# Mutating a nanobody against a Myb-like domain-containing protein

The target is a Myb-like domain-containing protein from Harpellales.

Target sequence: MEEEQERKWGEDEKMKLIKGLELYGIGHFREISENLLPNWSGNDLRVKCMRLIGRQNLQLYKEWKGTADDITHEYERNKAIGMKLDTWKGGVLVYDDDGLVLSAIEESNKLDPPFKL

Starting nanobody, numbered sequentially along the chain: QVQLVESGGGSVQAGGSLRLSCAASGSTSILFAMGWFRQAPGKEREGVAALQLYNGSTYYADSVKGRFTVSLDNAKNTVYLQMNSLKPEDTALYYCAASRLYSRYVLSPNIYKYWGQGTQVTVSA

A model of the two together, with the target as the first chain:
């Protein structure tokens, strides 16, 4: 007998997304969906990842892979910038009209880059 | 521009205590971190203790953990280093530093742009 259940997002699903980001990376949400979270579309997982990282979009993280600790660091970076500049809205860092957020991101990345080649 | 002025250094016997102060002035609203560093003669400058200013998180070198406490008085823009159970190995010139960059590497001197002139701490056996 097939069980009908409304899908829900909990700690187990969060941990699977984190594992997916470590294995496949940002920009590979279809693969994460297909292999780890089949009840959630790639677009659903992209939206969840935006909240996990604390960014309004993930363009600067394309192809980024990270562990749980790396993800926590990016979240704390984005939150710290957002709180300093009063641009932390709805759990994400939002760009301002004067480019101050982008400047703060670029300066932080210069000495503490999110990508490791 | 940020200016940092340390005070509270001096001489003490092993097992004693000292409290260092670092008053920050100028454009302090741009700062993400403040920290204490030390340099003994013939040695490299090393991170001792630091604060992330946005959330108050503190970080310590292993050699001082449990003995030193860093804290912040927001009203005075002043960071303190309480140094307890002092050892001769703690003898050094102690520097206050501040950073306008967010970084996880708060005990690394290379993220800090603003430095005080230092205050001497001498611990006798």
């Amino acid at each position: 007998m097939e069980e009908e259940q409304e899908r829900k997002w909990g700690e187990d699903e969060k941990m699977k997304l984190i594992k997916g980001l470590e294995l496949y990376g940002i920009g590979h949400f279809r693969e994460i969906s297909e292999n780890l979270l089949p009840n959630w579309s790639g677009n659903d997982l992209r939206v969840k990842c935006m909240r996990l990282i604390g960014r309004q979009n993930l363009q600067l993280y394309k192809e980024w892979k990270g562990t749980a600790d790396d993800i926590t660091h990016e979240y704390e970076r984005n939150k710290a910038i957002g709180m300093k500049l009063d641009t932390w809205k709805g759990g994400v860092l939002v760009y301002d009209d004067d480019g101050l957020v982008l400047s703060a991101i670029e300066e932080s990345n210069k000495l503490d880059p999110p990508f490791k080649l | 521009q940020v200016q940092l002025v340390e005070s509270g250094g001096g001489s003490v016997q092993a097992g004693g205590s000292l409290r260092l102060s670092c008053a920050a002035s100028g454009s302090t609203s741009i700062l993400f971190a403040m920290g204490w560093f030390r340099q003994a003669p013939g040695k490299e400058r090393e991170g001792v203790a630091a604060l992330q200013l946005y959330n108050g998180s503190t970080y310590y070198a292993d050699s001082v953990k449990g003995r030193f406490t860093v804290s912040l008085d927001n009203a005075k823009n002043t960071v303190y280093l309480q140094m307890n159970s002092l050892k001769p190995e703690d003898t050094a010139l102690y520097y206050c530093a501040a950073s306008r960059l967010y970084s996880r590497y708060v005990l690394s001197p290379n993220i800090y742009k603003y430095w005080g002139q230092g205050t001497q701490v001498t611990v006798s056996a």

All structures and binding effects described here are computed predictions rather than measurements.

## N55→S

Problem: What happens when N55→S shortens a polar side chain in the binder's CDR2?

Solution: The candidate comes out far behind in the prediction. N55 only grazes target E76, yet the mutant cannot be placed reliably. So light a contact does not explain the loss.

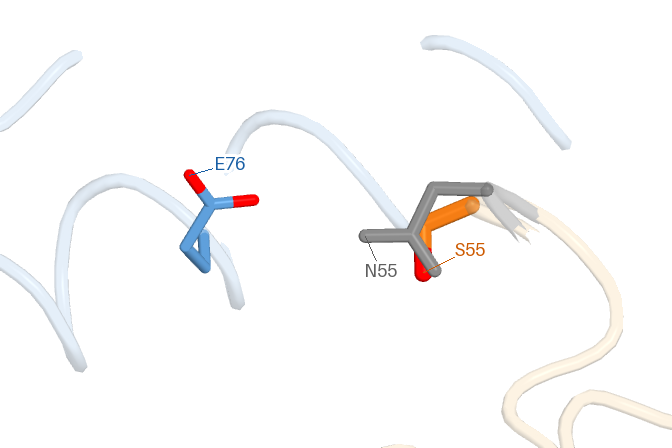
N55→S overlaid on the parent's pose near target E76, with the old side chain gray, the new one orange and target residues blue. Each close-up shows one of several predicted models, with close polar atoms joined by dashes; the description keeps to bonds found in a majority of the models.

## Y54→L

Problem: Can an aliphatic side chain replace a CDR2 aromatic, as in Y54→L?

Solution: Predicted binding is much weaker, with no dependable pose. Y54 hydrogen-bonds to target E76 and rests against target A80. Leucine has neither hydroxyl nor ring, and probably cannot fill both roles.

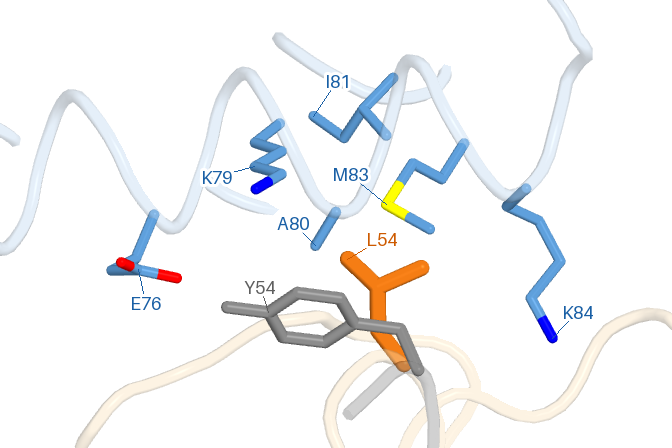
Y54→L overlaid on the parent's pose near target E76, K79 and A80.

## L53→T

Problem: How does the smaller, more polar L53→T fare in CDR2?

Solution: It comes out about level in the prediction and is not kept. L53 has no lasting target contact, whereas threonine hydrogen-bonds to target K84. However, binder S29 loses its backbone bond to that lysine and binder S103 its packing against target D112, which may cancel the gain.

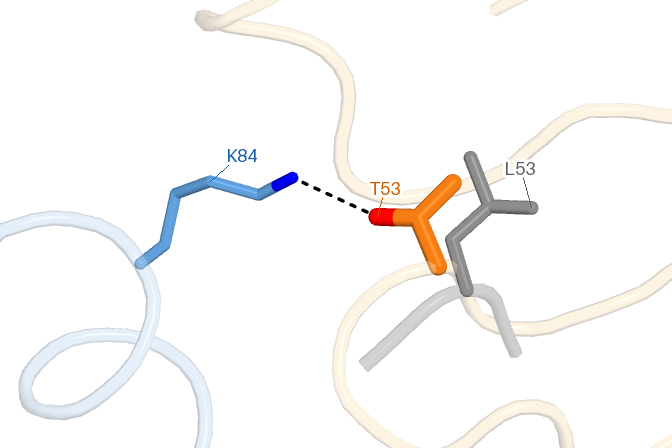
L53→T beside target K84.

## Y102→L

Problem: What does Y102→L do in CDR3?

Solution: The candidate is predicted to bind far more weakly. Y102 lies against target H73, E76, R77 and A80, and its backbone hydrogen-bonds to target S108. Leucine yields no reliable pose, suggesting that it cannot match tyrosine's fit along this helix.

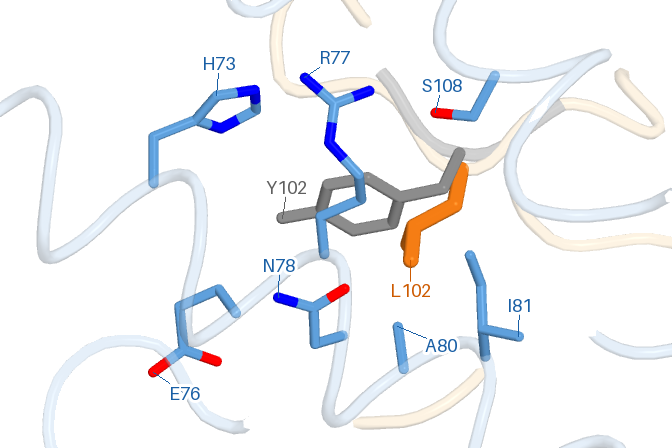
Y102→L overlaid on the parent's pose near target H73, E76, R77, A80 and S108.

## L53→T + Y54→L

Problem: How do the CDR2 mutations L53→T + Y54→L behave together?

Solution: The pair falls far behind in the prediction, and its placement is uncertain. As Y54→L alone does the same, losing tyrosine's contacts with target E76 and A80 is the likely cause.

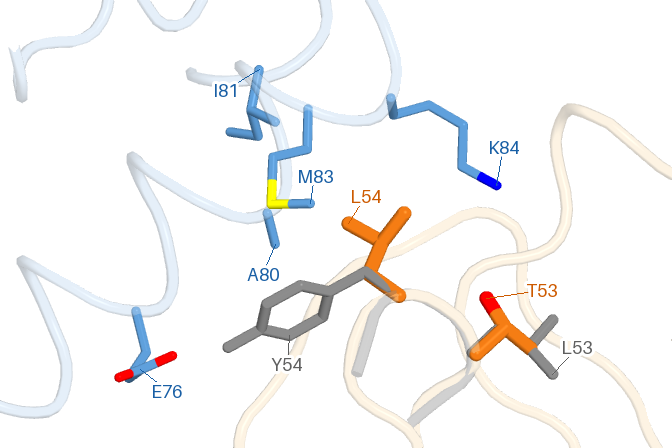
L53→T + Y54→L overlaid on the parent's pose near target E76, A80 and K84.

## Y102→F

Problem: What if Y102→F removes only the hydroxyl from this CDR3 ring?

Solution: Predicted binding weakens, though less than with leucine. Phenylalanine retains the ring that meets the target helix, but gives no trustworthy pose. The hydroxyl seems to matter, although the contacts do not show why: the bond to target S108 comes from the backbone.

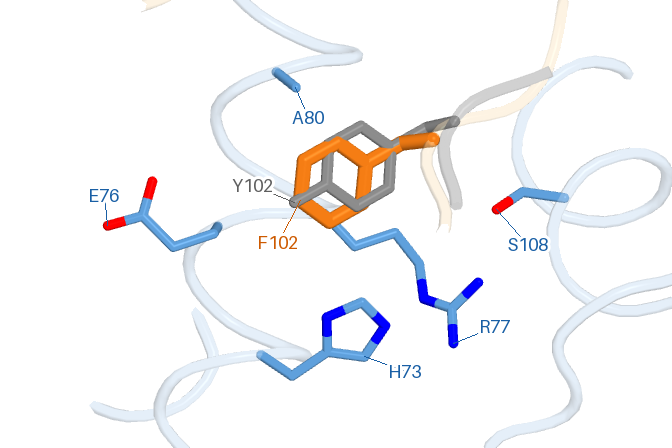
Y102→F among target H73, E76, R77, A80 and S108.

## N110→E + I111→G

Problem: What follows when N110→E + I111→G adds a charge and removes a side chain in CDR3?

Solution: The candidate comes out ahead in the prediction and becomes the parent sequence. Packing against target L111 passes from binder position 111 to E110. Meanwhile, binder S103 trades its hydrogen bond and packing with target D112 for contact with target L111, and binder R104 loses its salt bridge to target D70. Neither mutation can be credited separately.

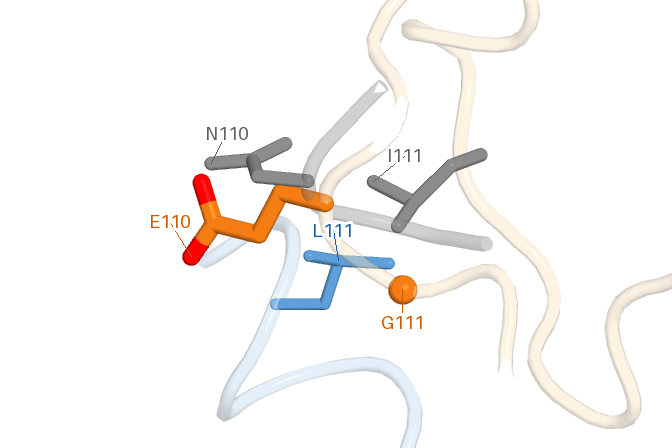
N110→E + I111→G beside target L111.

## L101→F

Problem: How does CDR3 respond to the aromatic ring of L101→F?

Solution: The candidate is predicted to bind more tightly, so F101 carries forward. Both side chains lean on target E107 and L111, while binder E110 loses its packing against that leucine. Phenylalanine may fit this surface better, though the contacts alone do not explain the gain.

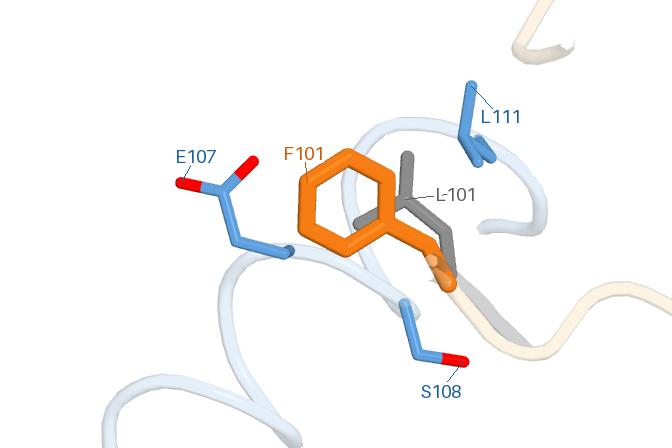
L101→F near target E107, S108 and L111.

## N55→S with the mutated CDR3

Problem: What does N55→S do in CDR2 of the current parent sequence?

Solution: It again comes out behind in the prediction, by a smaller margin. Serine gives up the faint contact with target E76. Binder Y54 also loses its hydrogen bond to that glutamate, so N55 may help position it. Added packing of Y54 against target K79 and binder E110 against target L111 does not compensate.

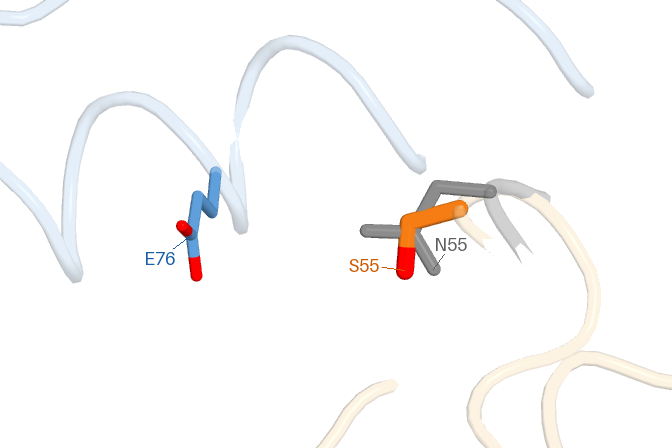
N55→S beside target E76.

## K113→S

Problem: What comes of removing a positive charge from CDR3 with K113→S?

Solution: Tighter binding is predicted, and this becomes the parent sequence. Neither residue steadily touches the target, so the contacts leave the gain unexplained.

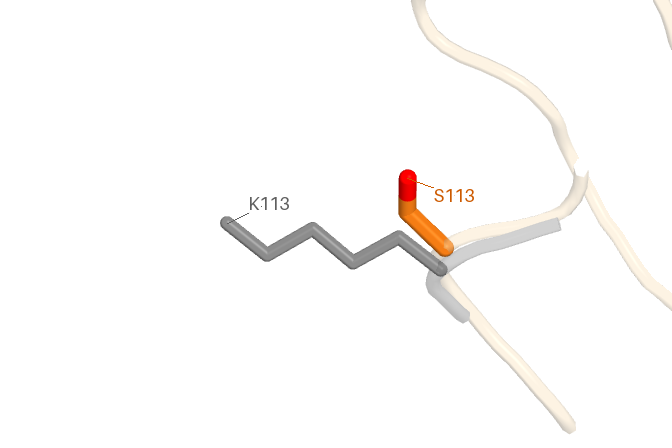
K113→S, with no target residue close enough to draw.

## Q52→K

Problem: How does adding a positive charge to CDR2 with Q52→K turn out?

Solution: The prediction puts it behind the parent sequence. Neither glutamine nor lysine makes a lasting target contact, so the interface offers no direct explanation.

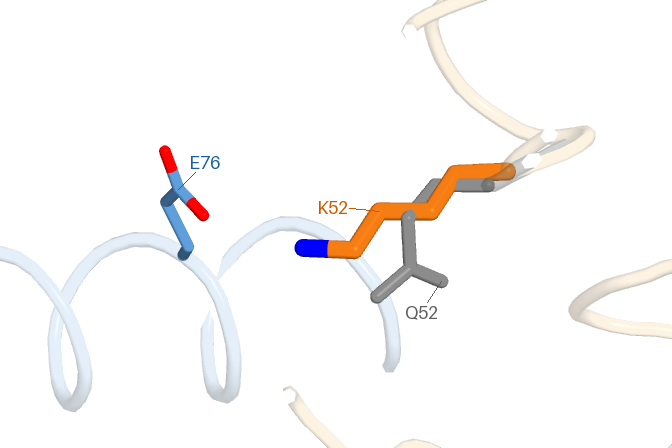
Q52→K with target E76.

## R104→Y

Problem: What happens when R104→Y exchanges a CDR3 charge for a ring?

Solution: Predicted binding is essentially unchanged, and R104 stays. Tyrosine forfeits the salt bridge and packing with target D112 and the hydrogen bond to target H73, but keeps the backbone bond to the former and packing against the latter. Binder Y105 gains contact with target H73, while binder F101 loses target L111. Arginine's charge appears replaceable here.

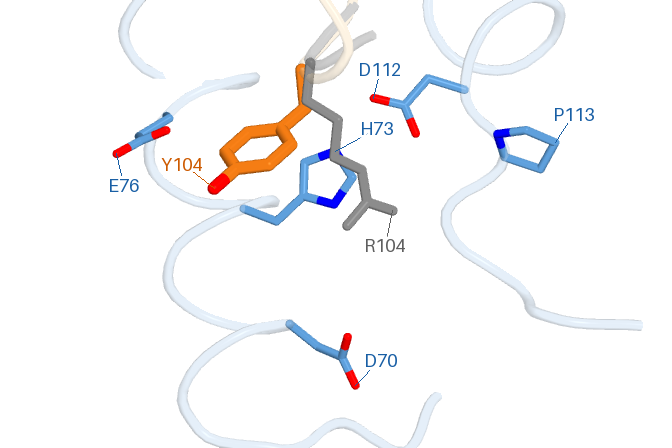
R104→Y near target D70, H73 and D112.

## S103→Y

Problem: What does the added bulk of S103→Y do in CDR3?

Solution: The candidate is predicted to bind more weakly. Tyrosine presses against target L111 and D112, which serine only brushes, and binder R100 and F101 gain contacts with target E107 and S108, respectively. However, binder R104 and Y105 lose their packing against target D112, and R104 its backbone bond there. The ring may displace its neighbours.

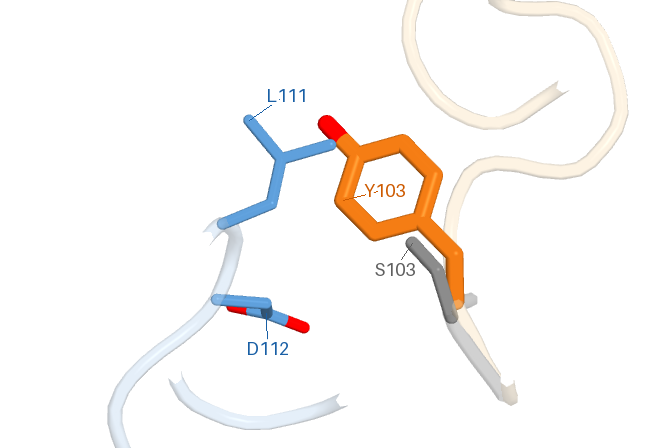
S103→Y beside target L111 and D112.

## G56→E + F101→V

Problem: How does G56→E + F101→V fare, pairing an acid in CDR2 with a smaller CDR3 side chain?

Solution: It comes out ahead in the prediction, and both mutations join the parent sequence. Valine retains contact with target E107 and L111 and adds target S108. Binder R100 forms a salt bridge with target E107, and binder S103 settles against target L111. Position 56 has no steady contact before or after, but either mutation could contribute.

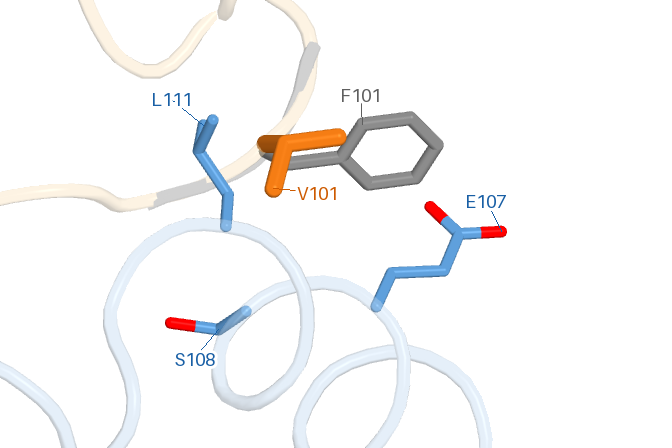
F101→V near target E107, S108 and L111.

## V101→L

Problem: What if V101→L restores the original CDR3 leucine?

Solution: Predicted binding is weaker, so valine stays. Valine meets target E107, S108 and L111, whereas leucine holds only the first. Since the larger phenylalanine also outperforms leucine, shape probably matters more than size.

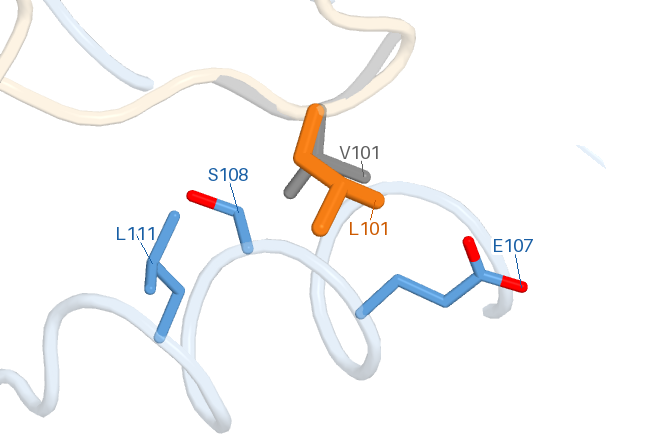
V101→L near target E107, S108 and L111.

## R100→G + G111→Y

Problem: What results when R100→G + G111→Y redistributes bulk within CDR3?

Solution: The candidate lands behind in the prediction. Tyrosine rests against target L111 and hydrogen-bonds to its backbone, where glycine made little contact. However, R100's salt bridge to target E107 disappears, as does packing of binder Y54 against target E76 and binder S103 against target L111. Either mutation could be responsible.

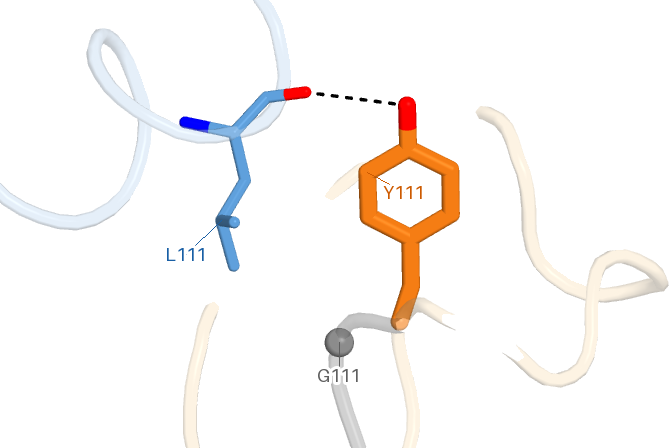
G111→Y beside target L111.

## I30→T

Problem: Does the more polar I30→T make a difference in CDR1?

Solution: The prediction is roughly a tie, and I30 stays. Both residues only skim target K84, which may explain the indifference.

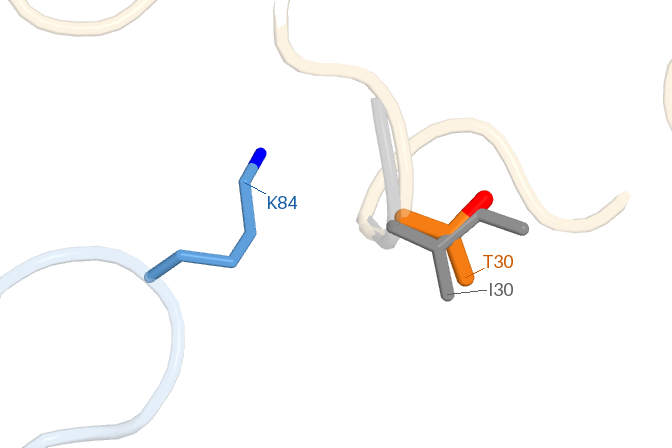
I30→T beside target K84.

## I30→L + Y102→S

Problem: How does I30→L + Y102→S do, reshaping a CDR1 side chain and removing a CDR3 ring?

Solution: Much weaker binding is predicted. L30 remains peripheral, grazing target K84 and L85. S102 keeps the backbone bond to target S108, hydrogen-bonds to the backbone of target R77 and touches target I81, but loses tyrosine's packing against target E76, R77 and A80. Binder Y54 also loses packing against target E76. The other replacements at 102 point to serine as the likelier cause, though it is not tested alone.

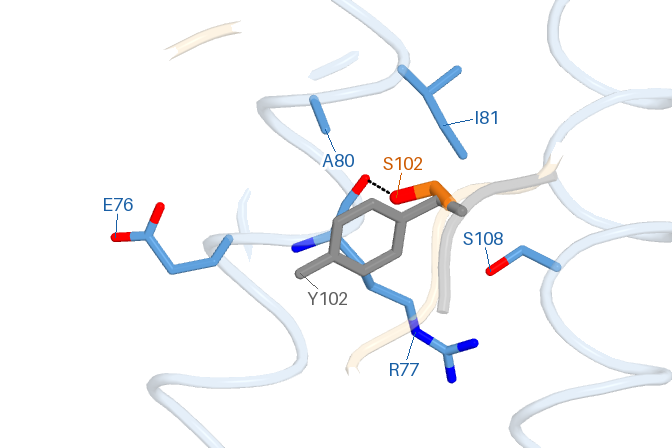
Y102→S among target E76, R77, A80, I81 and S108.

## The final design

The best design carries G56→E + L101→V + N110→E + I111→G + K113→S. It comes out far ahead of the start in the prediction, with a confidently modelled interface.

Final sequence: QVQLVESGGGSVQAGGSLRLSCAASGSTSILFAMGWFRQAPGKEREGVAALQLYNESTYYADSVKGRFTVSLDNAKNTVYLQMNSLKPEDTALYYCAASRVYSRYVLSPEGYSYWGQGTQVTVSA

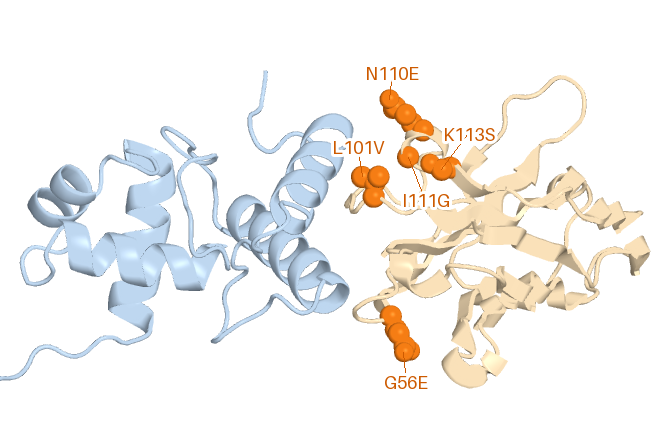
The final complex, with the target pale blue, the binder pale orange and side chains that differ from the start as orange spheres.

## What does this target want from a binder?

The predictions favor tyrosines at binder positions 54 and 102, against the target helix bearing E76 and A80, with asparagine retained at 55. In CDR1, F32 covers target A80, I81 and K84, while the backbones of binder S29 and L31 hydrogen-bond to that lysine.

Along target E107 to D112, they favor valine or phenylalanine over leucine at binder position 101, and serine over tyrosine at 103. Binder R100 supplies a salt bridge to target E107, and binder Y105 lies against target D112. Position 104 accepts arginine or tyrosine, both preserving the backbone bond to that aspartate. Binder E110 with G111, S113, and E56 alongside V101 are also favored, for less clear reasons.

The predictions argue against replacing Y54 or Y102, placing lysine at 52, or adding bulk that gains new contacts at the expense of established ones.